Scientist: An arginine stands out on one helix of our target, the 3-oxoacyl-[acyl-carrier-protein] reductase FabG, where both chains of an antibody Fv meet it.

The target sequence is: MQITSAAKPYPSGSIIMTASVAGLRANAGPTHYAASKAAVISLAQTCSYQLAGTGVRVNAICPGLIATNMTKHVYDMAELRGTQNKIGQLNPVQRGAVPDEVARVALFLGSDESSYVNGQAWAVCGGLSAGHPFVPDKTL

The starting binder is: VH: QVQLVQSGAEVKKPGSSVKVSCKASGYTSTNYYVDWVRQAPGQGLEWIGGIAARKDPTNYNAKFQGRVTITVDKSTTTAYMELSSLRSEDTAVYFCARVDFYDVEPSPEVWGQGTTVTVSS VL: DIQMTQSPSSLSASVGDRVTITCKASQSIDDDLAWYQQKPGKAPKFLIYAASTRASGVPDRFSGSGSGTDFTLTISSLQPEDFATYFCQQLYVMPLTFGQGTKLEIK

Predicted starting complex, target first:
Amino acid sequence: MQITSAAKPYPSGSIIMTASVAGLRANAGPTHYAASKAAVISLAQTCSYQLAGTGVRVNAICPGLIATNMTKHVYDMAELRGTQNKIGQLNPVQRGAVPDEVARVALFLGSDESSYVNGQAWAVCGGLSAGHPFVPDKTL
Amino acid sequence: QVQLVQSGAEVKKPGSSVKVSCKASGYTSTNYYVDWVRQAPGQGLEWIGGIAARKDPTNYNAKFQGRVTITVDKSTTTAYMELSSLRSEDTAVYFCARVDFYDVEPSPEVWGQGTTVTVSS
Amino acid sequence: DIQMTQSPSSLSASVGDRVTITCKASQSIDDDLAWYQQKPGKAPKFLIYAASTRASGVPDRFSGSGSGTDFTLTISSLQPEDFATYFCQQLYVMPLTFGQGTKLEIK
């Protein structure tokens, strides 16, 4: 979070919150994780209105699957056990993001180049959130 | 977070069978995997097998093939491991471990508290 | 089956010591190795995955290294809560196999 004190007449600042696609769509994470990320999205929205007239913008980034050692481990465990999870293969890009791909969006949202982006929950998910959620089997 | 509660300790005679339960509580995924691992007194850990709830494939360690059956009851979120033709060397603590799968956020591995099975004449 | 061999089988050390536990696989398992900590009467606790990555909540004093067949768990400064048995596990092929364990005792 970076706040820049601007001299009058145009103060500026940009607050960036990290949520998740789990705050937007079912089955993207455990329930408590999903609820907490939905709360972050709501906080970005409500704080953007509470800061009306200040020149400070508030936005949330909602990443999808990010390729990390943890997510690689989970995929490898599933593949070994024949229970492959297609979390990253369910988006049209057909992979997890590298962390820099999310960081570049945060950089844009932190700069004046995004001056009219405010109160948003931007999915950076390779298209995961653009489709209908799959309905999982209730009686597996 | 998911919690696993296993059935209580059992004392069995050789040649009989035992069925250990592992009930999941809390918010759970319908796409998950359950492993069974045992530990004989003073010994290391031994993987018995596992079951994937979504596709219901069962993977068994060949050492136990023919004596072990792993199942799930989806309506109660309970996994079971049944071991037959018990021998004294089957005396061990039996653990279940579970991983829930989701599209985005990986779930950490969760272990049950263990079930002591004693096989004696 | 892949055999996992740990050494030493037991180790005595004092609080503040640096300890090293090794695990050797009977064939290459790339970096598909996990380390667990187990205290008496408790289930194993996941410490390290992918040979070198700490699980969430695991203190910085625990570190793992290695690839292929030779792997090492290091505790840089022992704390009283670290006295336990440590297991490695290969996750490369079925059946999943564990090392025989290393018991770390207070001197």

HC and LC denote the binder's heavy and light chains, each numbered sequentially. How do they sit?

Colleague: That arginine, target R81, pairs with HC D35 and touches HC Y33 and LC M94, while CDR-H3 runs along the target loop from N27 to P30. These structures and all effects on binding are computed, with nothing measured.

Scientist: What comes of P to V at HC position 57 with V to D at HC position 104?

Colleague: The mutant is far less likely to bind, by the model. HC P57 only grazes target G82 and T83, whereas HC V104 lies against target A28 and G64. The mutant has no reliable pose, so blame cannot be assigned.

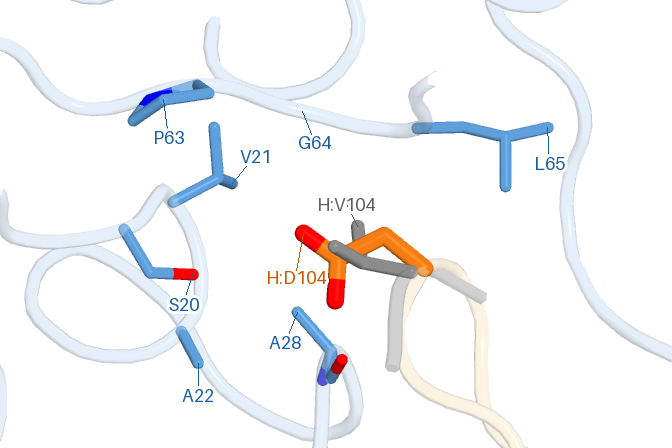
V to D at HC position 104, with the old side chain gray, the new one orange and target residues, including A28 and G64, blue. Here and below, any dashes link polar atoms that lie close in one sampled model; some don't hold up in repeat predictions, and the text doesn't count them.

Scientist: And Y to D at HC position 102?

Colleague: It comes out far behind in the prediction. This CDR-H3 tyrosine covers target N27, A28, G29 and P30. A short, charged aspartate probably cannot replace that broad surface, though its placement is uncertain.

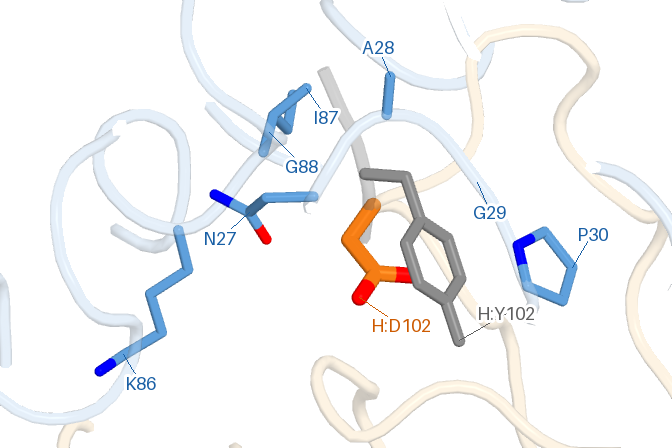
Y to D at HC position 102, beside target N27 to P30.

Scientist: What about Y to F there, with V to I at LC position 93?

Colleague: Predicted binding is much weaker, with no dependable structure. Phenylalanine keeps the ring, and LC V93 hardly reaches target L80, so the hydroxyl may matter, but this pair doesn't isolate it.

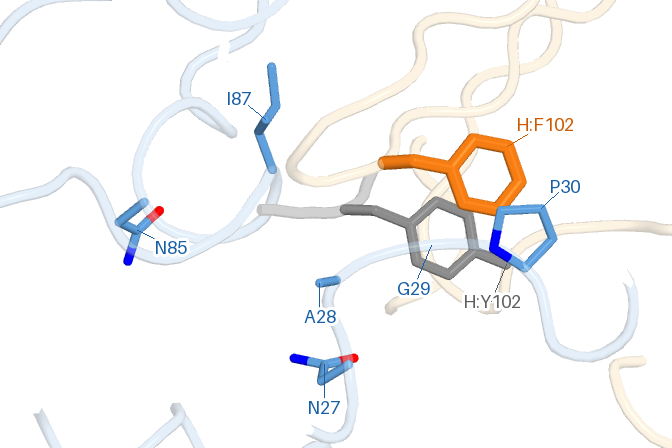
Y to F at HC position 102, near target N27 to P30 and I87.

Scientist: Y to S at HC position 102, with L to I at LC position 96?

Colleague: That is far inferior by the score. Serine offers a hydroxyl without the ring that covers the target loop, while LC L96 only brushes target L80 and R81. The new contacts are unresolved.

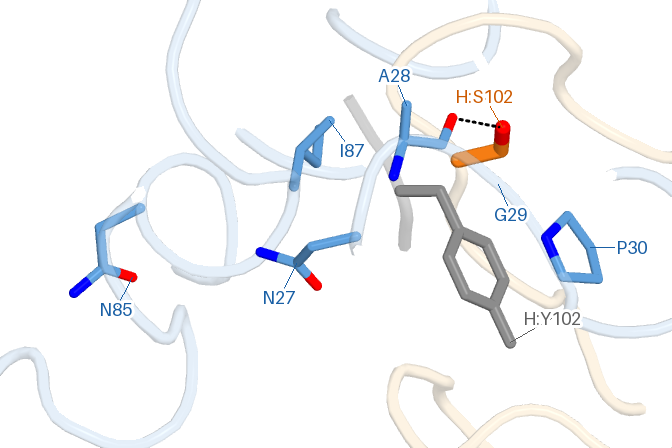
Y to S at HC position 102, beside target N27 to P30.

Scientist: How about T to Q at HC position 30 and N to W at HC position 59?

Colleague: The model makes binding far less likely. HC T30 rests on target P136 and D137, and HC N59 skims target R81. Larger side chains might crowd these spots, but no trustworthy pose confirms it.

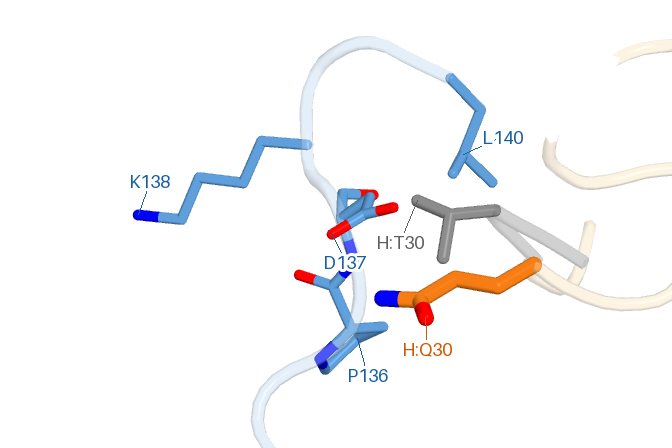
T to Q at HC position 30, laid onto the parent's pose near target P136 and D137.

Scientist: What does V to D at HC position 104 do alone?

Colleague: It is predicted to bind more weakly. Aspartate keeps the backbone hydrogen bond to target A28 and the packing against A28 and G64, and even bonds to target S20. The cost of partly burying a charge may outweigh that gain.

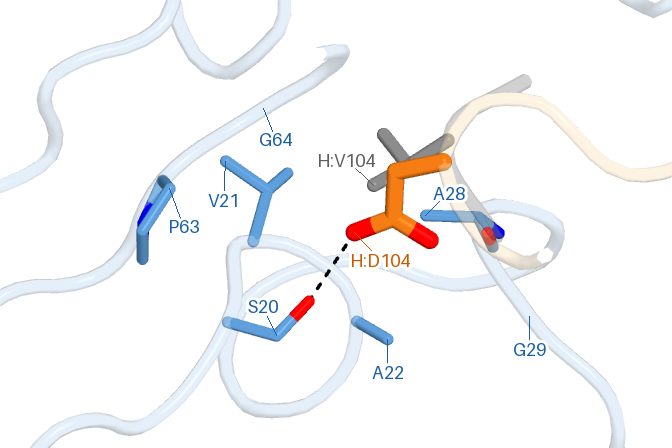
V to D at HC position 104, among target S20, A28 and G64.

Scientist: And D to N at HC position 103?

Colleague: This mutant comes out ahead in the prediction and becomes the parent sequence. Asparagine keeps the backbone bond to target N27, trades packing on A28 for G88, and hydrogen-bonds to the backbone of target Q89. A neutral amide may suit that backbone-lined spot here, though packing also shifts elsewhere.

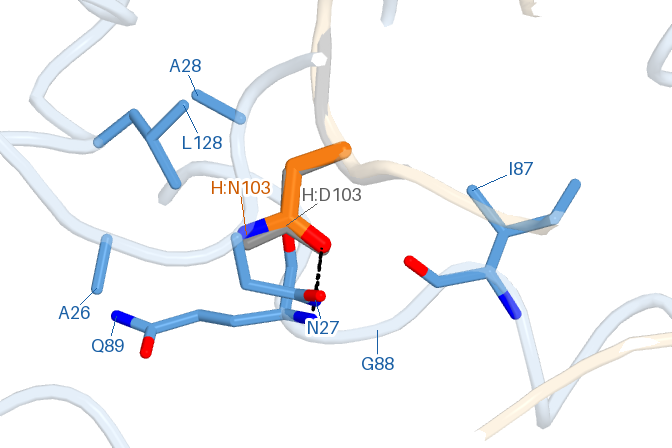
D to N at HC position 103, near target N27, G88 and Q89.

Scientist: Y to Q at HC position 102, with Y to W at LC position 92?

Colleague: By the score, it is far inferior, and the binder can't be placed reliably. Glutamine lacks the flat face that meets the target loop, a plausible cause, since LC Y92 has only a glancing contact with target L80.

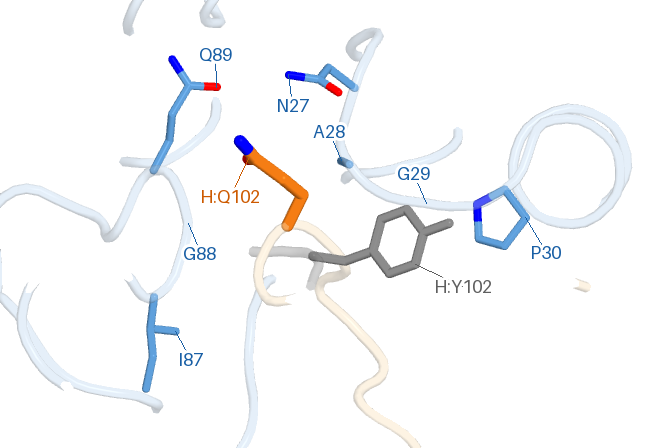
Y to Q at HC position 102, near target N27 to P30 and G88.

Scientist: What of Y to E at HC position 102 with E to S at HC position 105?

Colleague: Much weaker binding is predicted. Besides the ring, this removes a glutamate that lies against target P30 and hydrogen-bonds to target Y33. Either loss could matter, and no clear pose emerges.

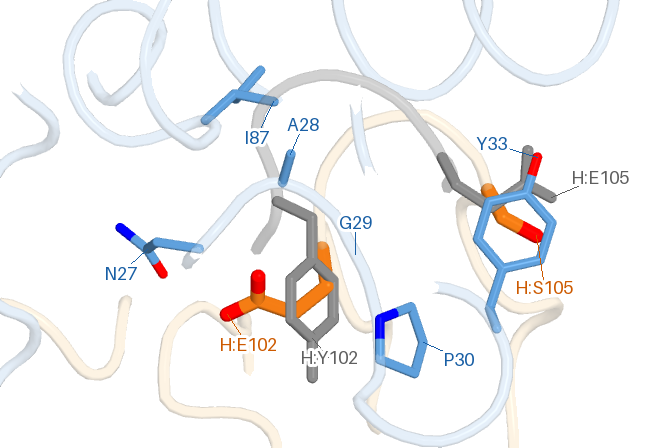
Y to E at HC position 102 and E to S at HC position 105, by target P30 and Y33.

Scientist: Take Y to R at HC position 102, D to N at LC position 32 and T to N at LC position 53.

Colleague: Together they fall far behind in the prediction. Arginine retains only target P30, and the backbone bonds from HC N103 and E105 to the target loop disappear, suggesting that tyrosine braces its neighbors. LC N32 removes a like-charge approach to target D76, and LC N53 preserves the bond to target N69, without rescuing the mutant.

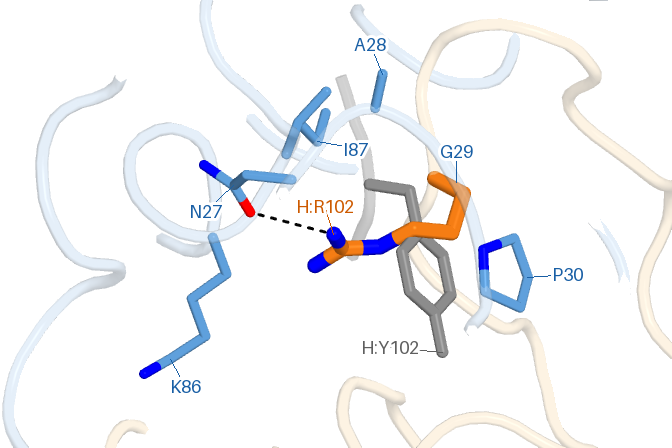
Y to R at HC position 102, beside target N27 to P30.

Scientist: How about A to D at HC position 53, V to E at HC position 99 and Y to H at LC position 92?

Colleague: This mutant is predicted to bind more tightly and becomes the parent sequence. HC D53 forms a salt bridge with target K86, and HC E99 with target R81, where the old residues made little or no contact. LC H92, like the tyrosine, just grazes target L80. Charge pairing probably helps, despite HC D53 nearing target D137, but no swap earns individual credit.

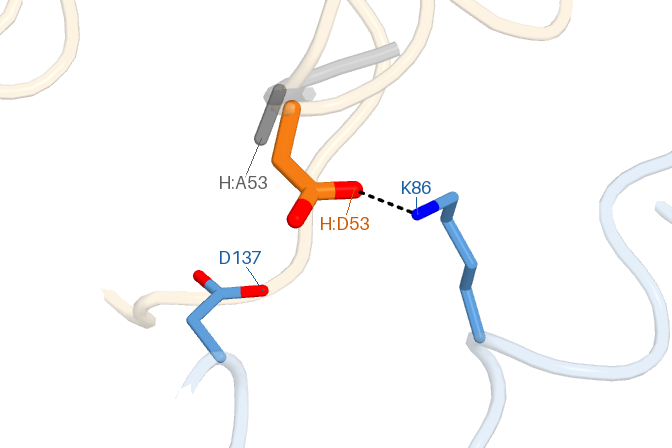
A to D at HC position 53, with target K86 and D137.

Scientist: On HC, what about Y to D at position 33, A to T at position 52 and Y to E at position 102?

Colleague: Binding becomes far less likely, by the model, with no settled pose. HC Y33 lies against target R81 and T83, so aromatic packing is presumably lost both there and at the target loop. HC A52 scarcely touches the target.

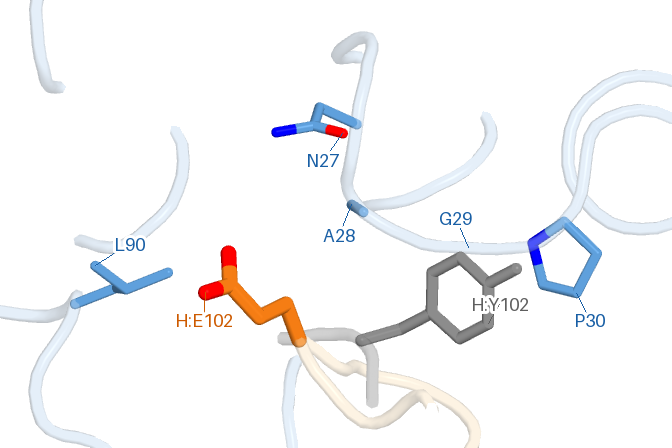
Y to E at HC position 102, near target N27 to P30 and L90.

Scientist: Also on HC, T to W at position 30, R to M at position 54 and E to Y at position 99?

Colleague: The prediction puts it far behind. HC M54 loses the salt bridge to target D137, and HC Y99 touches target R81 without pairing its charge. HC W30 merely brushes D137 instead of P136. The lost bridges may explain it, although others form elsewhere.

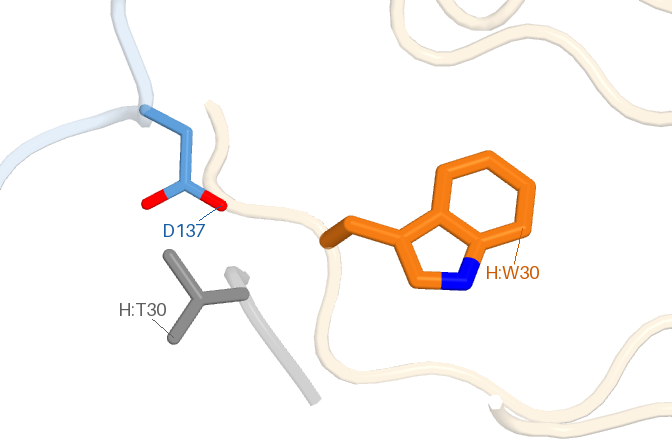
T to W at HC position 30 near target D137, with the old binder laid onto the new pose.

Scientist: And N to D at HC position 103, with L to I at LC position 96?

Colleague: It is superior by the score, so both swaps enter the parent sequence. HC D103 keeps bonds to target N27 and Q89 and regains A28, while LC I96 barely reaches target L80. Elsewhere, HC D56 engages target N85 and K86. Since asparagine came out ahead earlier, either the surroundings alter the preference or the LC swap contributes.

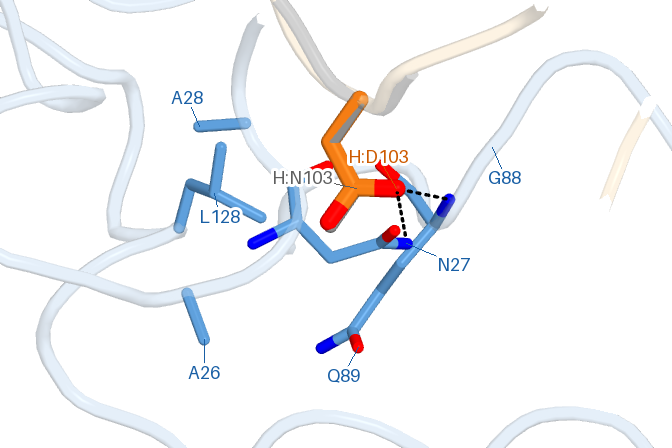
N to D at HC position 103, among target N27, A28, G88 and Q89.

Scientist: What does D to N at HC position 56 do?

Colleague: It comes out about level in the prediction, and the parent sequence stays. The hydrogen bond to target N85 and salt bridge to K86 fade to light contact, so they seem to add little, perhaps because HC D53 also pairs with K86.

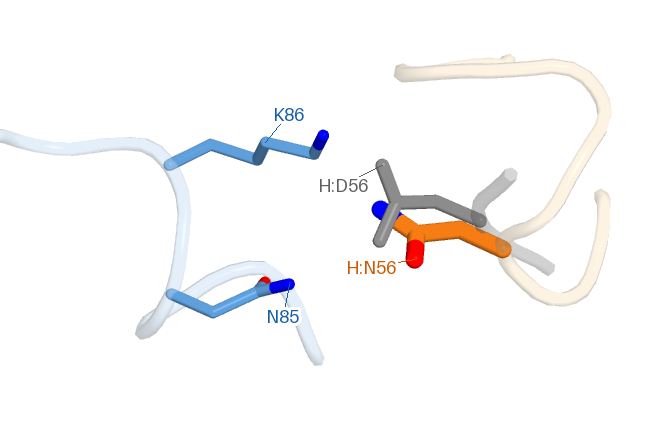
D to N at HC position 56, beside target N85 and K86.

Scientist: D to T at HC position 56, D to F at HC position 103 and L to V at LC position 91?

Colleague: Weaker binding is predicted. HC F103 keeps its backbone bond to target N27 but exchanges G88 and Q89 for P136. HC T56 trades its polar contacts for packing on target T83, and LC V91 still meets target M77. Losing the Q89 bond may hurt, but the swaps aren't separated.

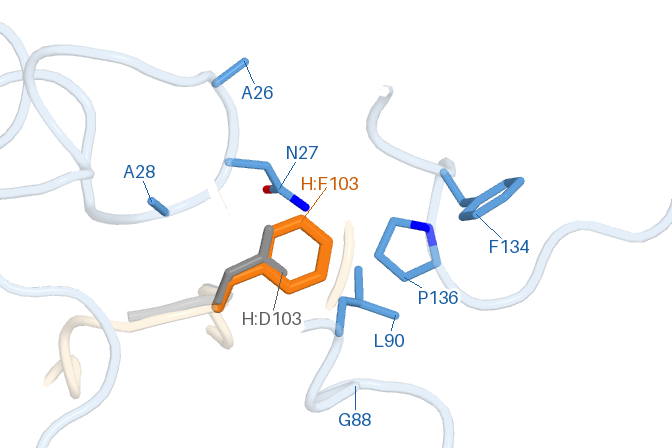
D to F at HC position 103, near target N27, A28 and P136.

Scientist: Which design is best overall?

Colleague: The current parent sequence, far ahead of the start in the prediction, with a confidently modelled interface. It carries HC D53 and E99 and LC H92 and I96, with HC position 103 back at aspartate.

Its sequence is: VH: QVQLVQSGAEVKKPGSSVKVSCKASGYTSTNYYVDWVRQAPGQGLEWIGGIADRKDPTNYNAKFQGRVTITVDKSTTTAYMELSSLRSEDTAVYFCAREDFYDVEPSPEVWGQGTTVTVSS VL: DIQMTQSPSSLSASVGDRVTITCKASQSIDDDLAWYQQKPGKAPKFLIYAASTRASGVPDRFSGSGSGTDFTLTISSLQPEDFATYFCQQLHVMPITFGQGTKLEIK

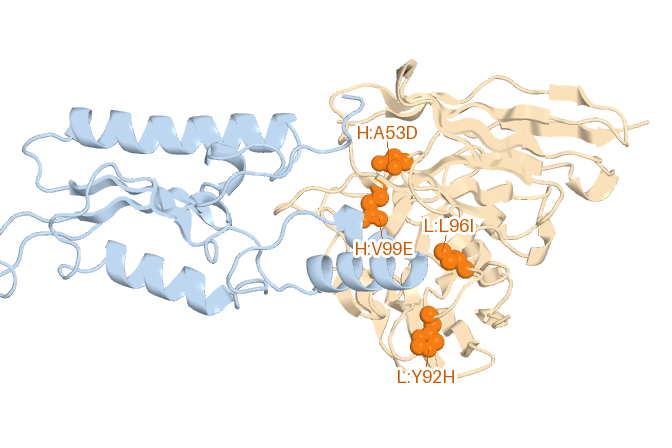
The final complex, target pale blue and binder pale orange, with side chains that differ from the start as orange spheres.

Scientist: So what does this target want from a binder?

Colleague: The predictions favor a CDR-H3 whose backbone bonds to target N27 and A28, with tyrosine at HC 102, aspartate or asparagine at HC 103, nonpolar valine at HC 104, and HC E105 reaching target Y33. They also favor acidic partners for target R81 and K86, supplied by HC D35, E99 and D53, alongside packing from HC Y33 and LC Y49 and M94. HC position 56 tolerates a neutral amide. They argue against aspartate at HC 104, against stripping the charges from HC 54 and 99 together, and most consistently against replacing HC Y102.